# Designing a minibinder against ribonuclease H

The starting design is a 66-residue minibinder that lays two helices against ribonuclease H from the Patescibacteria group.

Target sequence: MNEDKKEKIIIYTDGSSSGNPGPGGWAAVILFHPHPASPLLRGRSKEGVFEIGGGEKMTTNNRMELTAVIKALDYFTNFKNFKFIIHTDAEYVLKGITQWARNWQKNGWRTKNRKPVLNQDLWRELIELDLKIKQSGNSIEWKLVLAHTGVVLNERCDKIAVGFSLGGHPDPFRGTLADYQKFLGHKIL

Starting binder sequence: EDAETLFFRAEYGLKETKKIASSISPETKRRMLSLYSRANSALQKGNKKAASEYLDTLEALLEASR

The two are predicted to dock like this:
Amino acid sequence: MNEDKKEKIIIYTDGSSSGNPGPGGWAAVILFHPHPASPLLRGRSKEGVFEIGGGEKMTTNNRMELTAVIKALDYFTNFKNFKFIIHTDAEYVLKGITQWARNWQKNGWRTKNRKPVLNQDLWRELIELDLKIKQSGNSIEWKLVLAHTGVVLNERCDKIAVGFSLGGHPDPFRGTLADYQKFLGHKIL
Amino acid sequence: EDAETLFFRAEYGLKETKKIASSISPETKRRMLSLYSRANSALQKGNKKAASEYLDTLEALLEASR
């Protein structure tokens, strides 16, 4: 399959907590071109946007960052032949999935200093999702959120996550890219 | 020290703080949680030196509180 012709799913995630530890929230913004066969997609030429998020009463920022990515990827476990581009501002998540996880799987889930890896419940889930998605003919590119091109969507994720962490119930957006840009007041792609 | 070790120290410090939370003053607990939060924030910014210093302080405070 030609990678340049794969449809893209662009994901921004963020996690937050009020106090760390404390009440937490997580969010993701998902951007994709509709696929005709998907019940969530509306035609091949029409871009789709939707938001997800949730809260947890007692957690940490690192656990919410992991949860955001897990929840986003879990949505796509039955998708094939997509290119996923996942943006996070959490170095913990990025380095864990791109650098540390392979050694954890080989050494019985210990750090290089032979200490048990913490947050293993979430790490095991994320690693399993990453593998399952890749085994279905998808590719995943992990990116650190940097200035300007990702700031608006990262800030939107932060706002949603903070809202949940404070006990709110932010209403998730769903619609076209054009409507989303109007909703945010920014051009994003 | 590398980022994996420093993130572990932070998470482990938090775990230990929770274990003794009922036996320490609210003020000492707030100090420990603040040090954890600052270390984690420093790590997110790539500032390993600051994170290490916060974690050194957290670990010393934990040892003194056992």

Binder helix 1 runs along the target's aromatic Y92, W100 and W104 and its loop from T111 to L118. Helix 2 meets target N20, P21, N62 and E91. All structures and outcomes here are computed by a predictive model, and none has been checked by experiment.

Each mutant is made from the best design so far and compared with it. Substitutions are always in the binder.

## 1. E11->S, Y12->F and Y36->I

Binder E11 hydrogen-bonds to target N62 and lies against L118, which binder Y12 only grazes. Binder Y36 rests on target N20 and P21.

The mutant comes out far behind in the prediction, and the model cannot place it reliably. Serine may be too short to reach target N62, and isoleucine lacks a flat ring, but these effects cannot be separated.

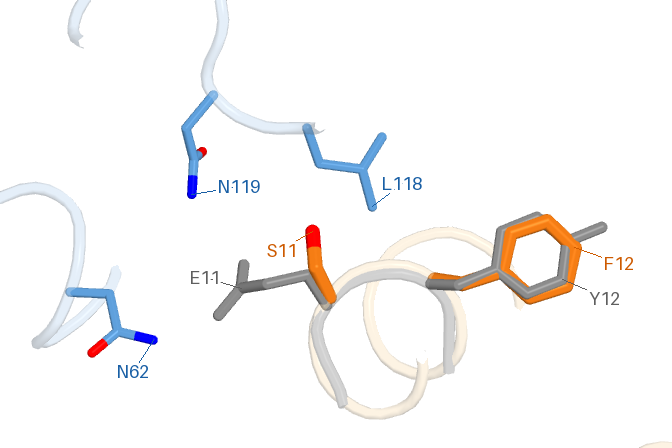
E11->S and Y12->F overlaid on the earlier pose near target N62, L118 and N119, with old side chains gray, new ones orange and target residues blue. These views use one predicted model apiece and draw its polar contacts as dashes; only those that persist from model to model count as bonds in the text.

## 2. Y36->W and S37->E

Binder Y36 covers target N20 and P21, while its neighbor S37 just brushes N20.

The pair is predicted to diminish binding, and the binder's placement becomes uncertain. Both new side chains are larger, so crowding against this target loop is one possibility.

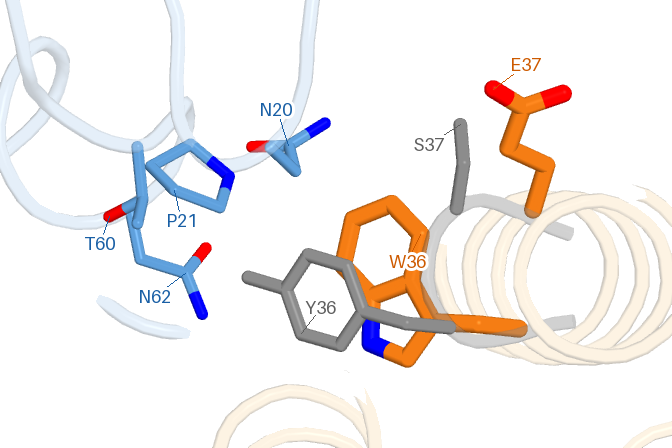
Y36->W and S37->E beside target N20, P21, T60 and N62.

## 3. Y12->V and L14->I

In helix 1, Y12 lightly touches target L118, and L14 sits against target P21.

This mutant ranks much worse and has no dependable pose. Valine and isoleucine both branch at the beta carbon, which helices tolerate less well, so the cost may lie in the helix as well as its contacts.

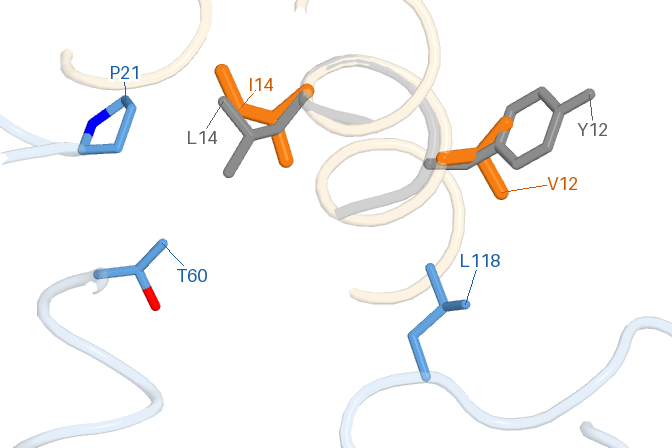
L14->I and Y12->V overlaid on the earlier pose near target P21, T60 and L118.

## 4. T5->S

Binder T5, early in helix 1, hydrogen-bonds to target N113.

The substitution is predicted to be neutral and is not kept. Serine loses that bond and only skims target K112, which suggests that the bond contributes little.

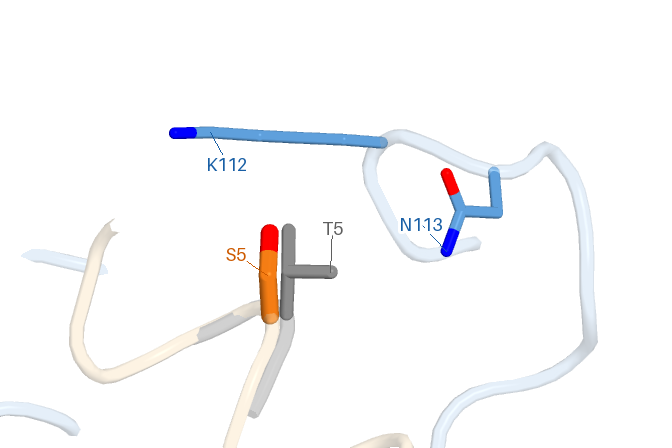
T5->S beside target K112 and N113.

## 5. E4->L, T5->N and Q44->L

Binder E4 lies against target W100 and T111 and hydrogen-bonds to W104. Binder T5 bonds to target N113, and binder Q44 to the backbone of target E91.

Together these are computed to be strongly unfavorable, leaving no trustworthy complex. Leucine side chains cannot hydrogen-bond, so the loss of polar anchors on both helices is a plausible cause.

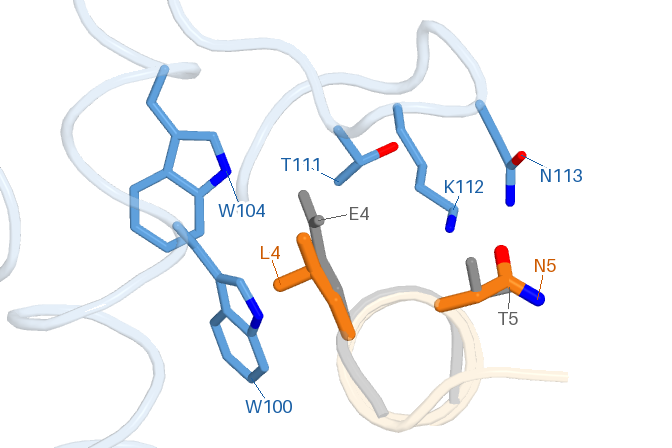
E4->L and T5->N overlaid on the earlier pose near target W100, W104, T111, K112 and N113.

## 6. E4->K and N40->E

Binder E4 accepts a hydrogen bond from target W104, and N40 in helix 2 bonds to target N62.

The prediction puts this mutant far behind, with its position unresolved. Lysine cannot accept tryptophan's hydrogen bond and brings positive charge near target K112, while glutamate adds length and charge at position 40. Either could be responsible.

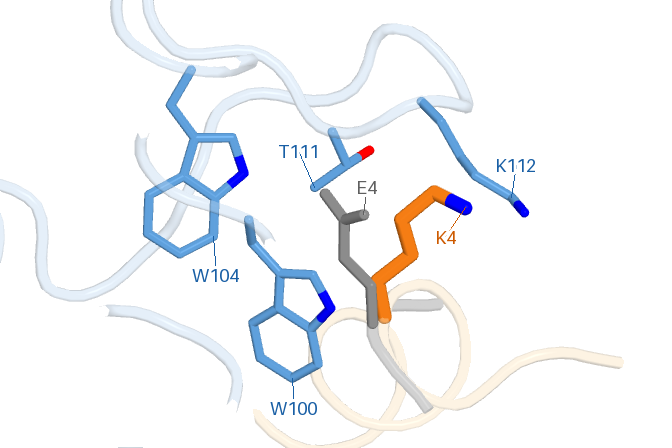
E4->K overlaid on the earlier pose near target W100, W104, T111 and K112.

## 7. N40->L

Here only binder N40, the hydrogen-bond partner of target N62, changes.

This one substitution is predicted to be highly deleterious, and the model no longer settles on a pose. Leucine is similar in size to asparagine but nonpolar, so the site probably needs the amide's hydrogen bonding.

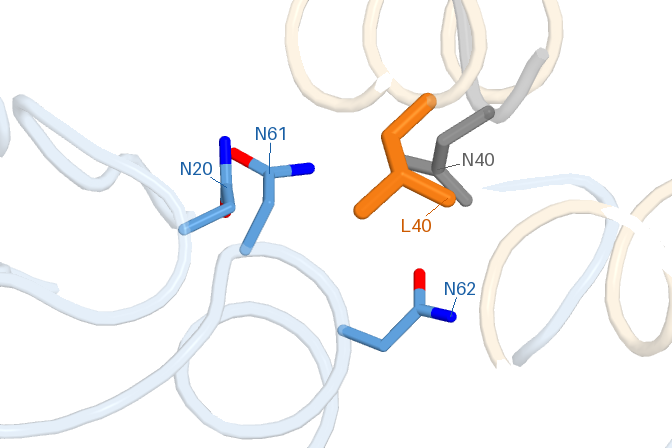
N40->L beside target N20, N61 and N62.

## 8. E4->W, F7->L and F8->R

Binder E4 bonds to target W104, binder F7 leans on target Y92 and W100, and binder F8 contacts target T111, K115 and L118.

The mutant ranks far worse, without a reliable placement. It removes two rings from a largely hydrophobic patch and replaces a hydrogen-bond acceptor with a bulky indole, though no single change can be blamed.

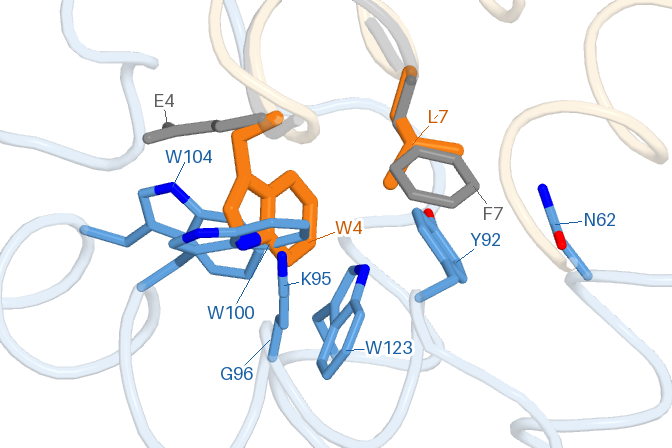
E4->W and F7->L overlaid on the earlier pose near target Y92, W100 and W104.

## 9. Y36->F

Binder Y36, lying over target N20 and P21, gives up only its hydroxyl.

The change is computed to be unfavorable, and the pose is uncertain. The hydroxyl may suit these polar surroundings, but it has no identified hydrogen bond, so the contacts do not explain the result.

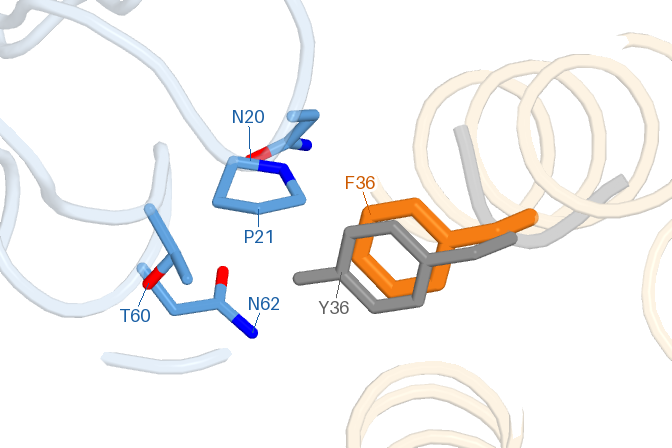
Y36->F beside target N20, P21, T60 and N62.

## 10. Q44->N

Binder Q44 in helix 2 hydrogen-bonds to the backbone of target E91.

Shortening it by one carbon is predicted to boost binding greatly, and this mutant becomes the best design so far. N44 keeps the bond, adds bonds to target N62 and the Y92 backbone, and nestles against target A90. Elsewhere, binder E11 gains a bond to target N119, and binder S37 settles against target N20. The shorter amide probably lets both helices sit more snugly.

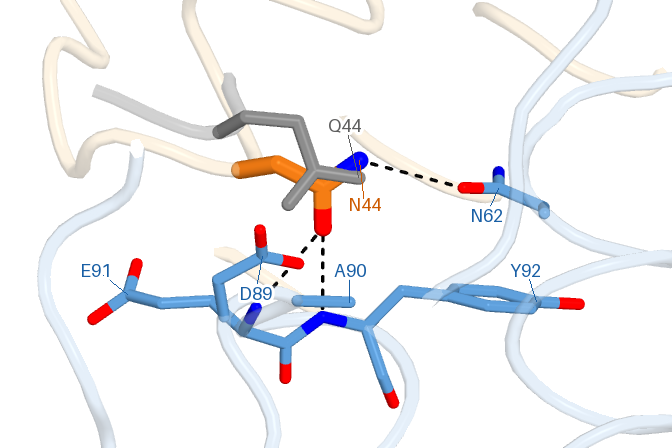
Q44->N beside target N62, D89, A90, E91 and Y92.

## 11. D2->S and Y36->W

In the design now carrying N44, D2 in the opening loop forms a salt bridge with target K112. Binder Y36 still covers target N20 and P21.

This mutant falls far behind in the prediction and cannot be positioned with confidence. Serine cannot form the salt bridge, and tryptophan may again be too bulky, although neither is tested alone.

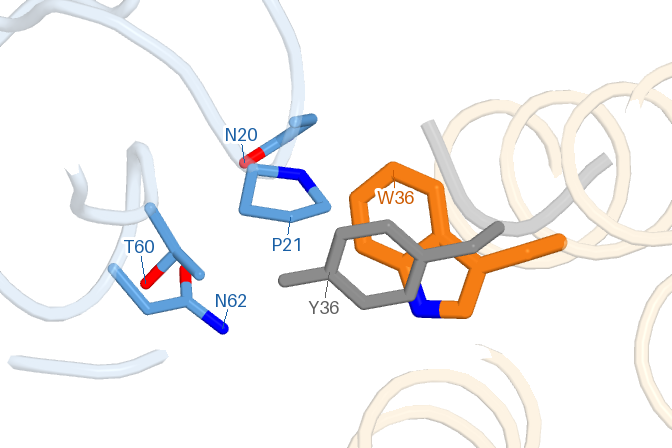
Y36->W beside target N20, P21, T60 and N62.

## 12. F7->Y and K45->R

Binder F7 sits against target E91, Y92 and W100. K45 in helix 2 has no consistent target contact.

The pair is predicted to diminish binding sharply. Y7 stays on target Y92 and W100 but leaves E91, and R45 finds no steady partner. Binder N44 loses its contact with target A90 and its bonds to N62 and the E91 backbone. Helix 2 may have shifted, but which substitution would cause that is unclear.

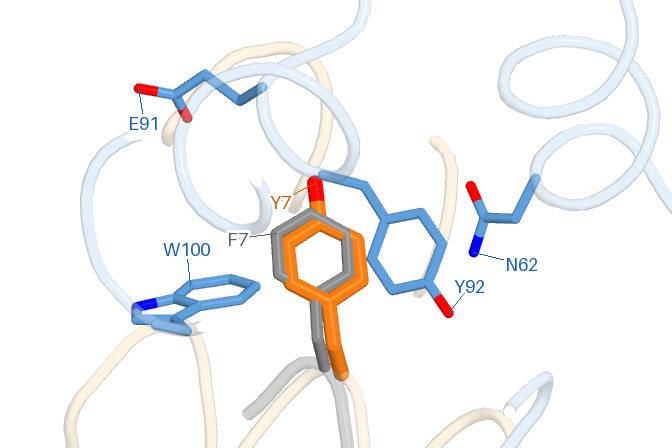
F7->Y beside target N62, E91, Y92 and W100.

## 13. A3->R and Y12->R

Binder A3 rests against target W100, and binder Y12 grazes target K115 and L118.

The double arginine mutant is computed to be very unfavorable, with no credible pose. Target K95 and K115 lie near these positions, so repulsion between positive charges is a reasonable guess.

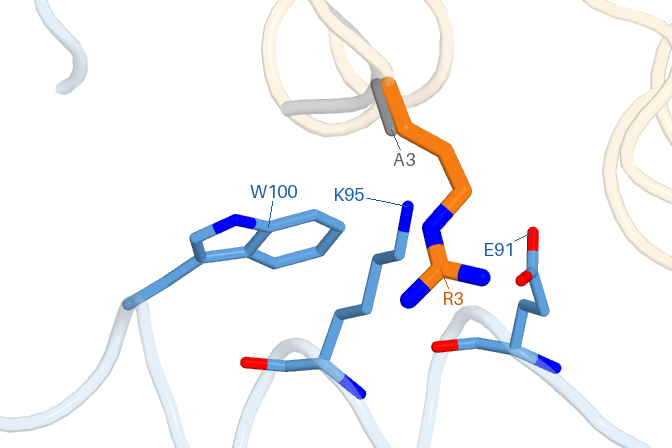
A3->R overlaid on the earlier pose near target E91, K95 and W100.

## 14. A3->D and T5->S

Binder A3 contacts target W100, while binder T5 now only brushes target K112 and N113.

This mutant comes out ahead in the prediction, and both substitutions are carried forward. D3 forms a salt bridge with target K95, despite the like charge of target E91 nearby. Binder F8 trades target K115 for W100, W104 and V117. S5 keeps the same faint contacts and was neutral alone in mutant 4, so D3 is the likelier source of the gain.

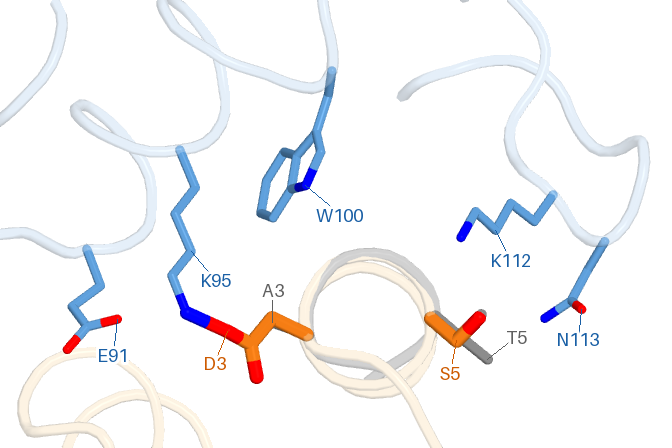
A3->D and T5->S beside target E91, K95, W100, K112 and N113.

## 15. K15->F

K15 in binder helix 1 lies against target L118.

The substitution is predicted to be deleterious. F15 still touches target L118, and binder S37 gains a hydrogen bond to target N20. However, binder F8 loses target W100 and L118, and binder D2 no longer lies against target K112. The rigid ring may displace helix 1 where a flexible lysine fits.

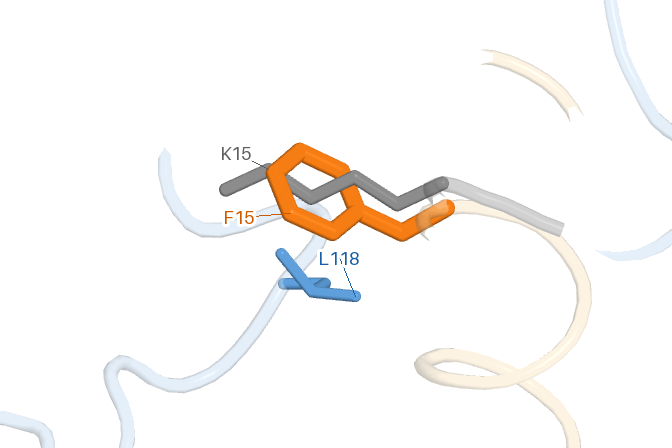
K15->F beside target L118.

## 16. F7->Y, L33->H and L43->A

Binder F7 contacts target E91, Y92 and W100. In helix 2, L33 rests on target P21, and L43 just reaches target E91.

The mutant ranks better and becomes the best design so far. Y7 keeps its ring contacts and hydrogen-bonds to target E91, while H33 and A43 touch what their predecessors did. Binder E4, F8 and Y36 gain contacts with target T111, Y92 and T60, respectively, although binder N44 loses its bonds to target N62 and the Y92 backbone.

F7->Y also appears in mutant 12, which ranks far worse, so its effect may depend on its neighbors. The smaller A43 might make room for the hydroxyl, but no substitution is isolated here.

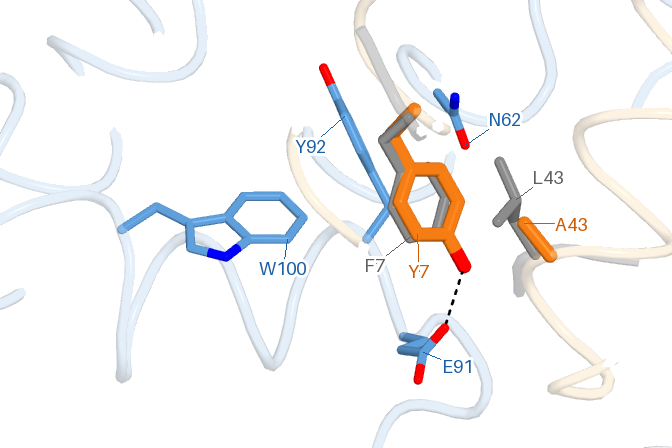
F7->Y and L43->A beside target N62, E91, Y92 and W100.

## 17. D3->T, Y7->F and Y12->D

Binder D3 pairs with target K95, and binder Y7 bonds to target E91. Binder Y12 now lies along target K115, P116 and L118 and hydrogen-bonds to the P116 backbone.

These changes are predicted to be strongly deleterious. T3 touches target K95 and W100 without a salt bridge, F7 loses target E91, and D12 hardly reaches the target loop. Binder N44 regains its bonds to target N62 and the Y92 backbone, but that apparently cannot offset the losses along helix 1.

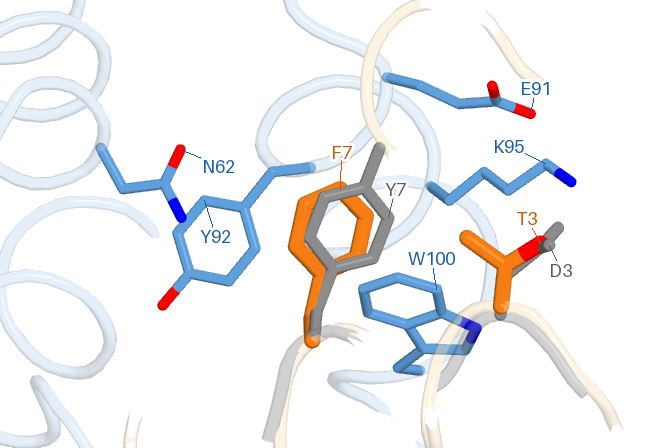
Y7->F and D3->T beside target N62, E91, Y92, K95 and W100.

## What this target wants from a binder

The best design overall is mutant 16, carrying A3->D, T5->S, F7->Y, L33->H, L43->A and Q44->N. It ranks far better than the start, and its interface is predicted with confidence.

Final binder sequence: EDDESLYFRAEYGLKETKKIASSISPETKRRMHSLYSRANSAANKGNKKAASEYLDTLEALLEASR

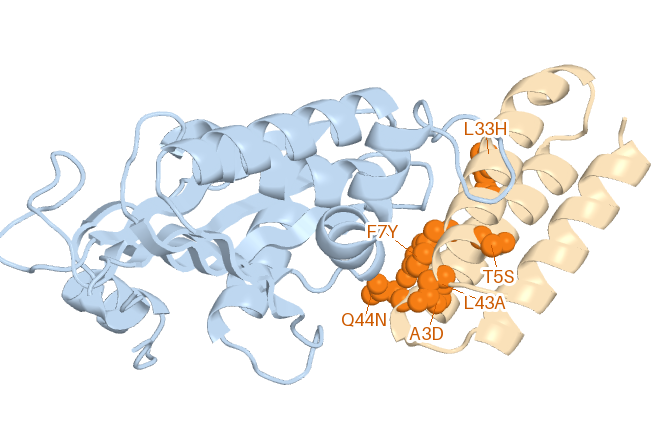
The final complex, with the target pale blue, the binder pale orange and side chains that differ from the start as orange spheres.

On helix 1 and the loop before it, the predictions favor acidic residues at binder positions 2, 3 and 4, facing target K112, K95 and W104. They favor aromatic rings at 7 and 8 against target Y92 and W100, glutamate at 11 for target N62 and N119, and tyrosine at 12 along target P116 and L118. These preferences come mostly from combined substitutions and are therefore tentative.

On helix 2, single substitutions give firmer evidence. The predictions favor tyrosine at 36 over target N20 and P21, asparagine at 40 for target N62, and a short amide at 44 against the target backbone around E91.

They argue against leucine at 40, phenylalanine at 15 or 36 and, less certainly, tryptophan at 36 or positive charge at 3, 4 and 12.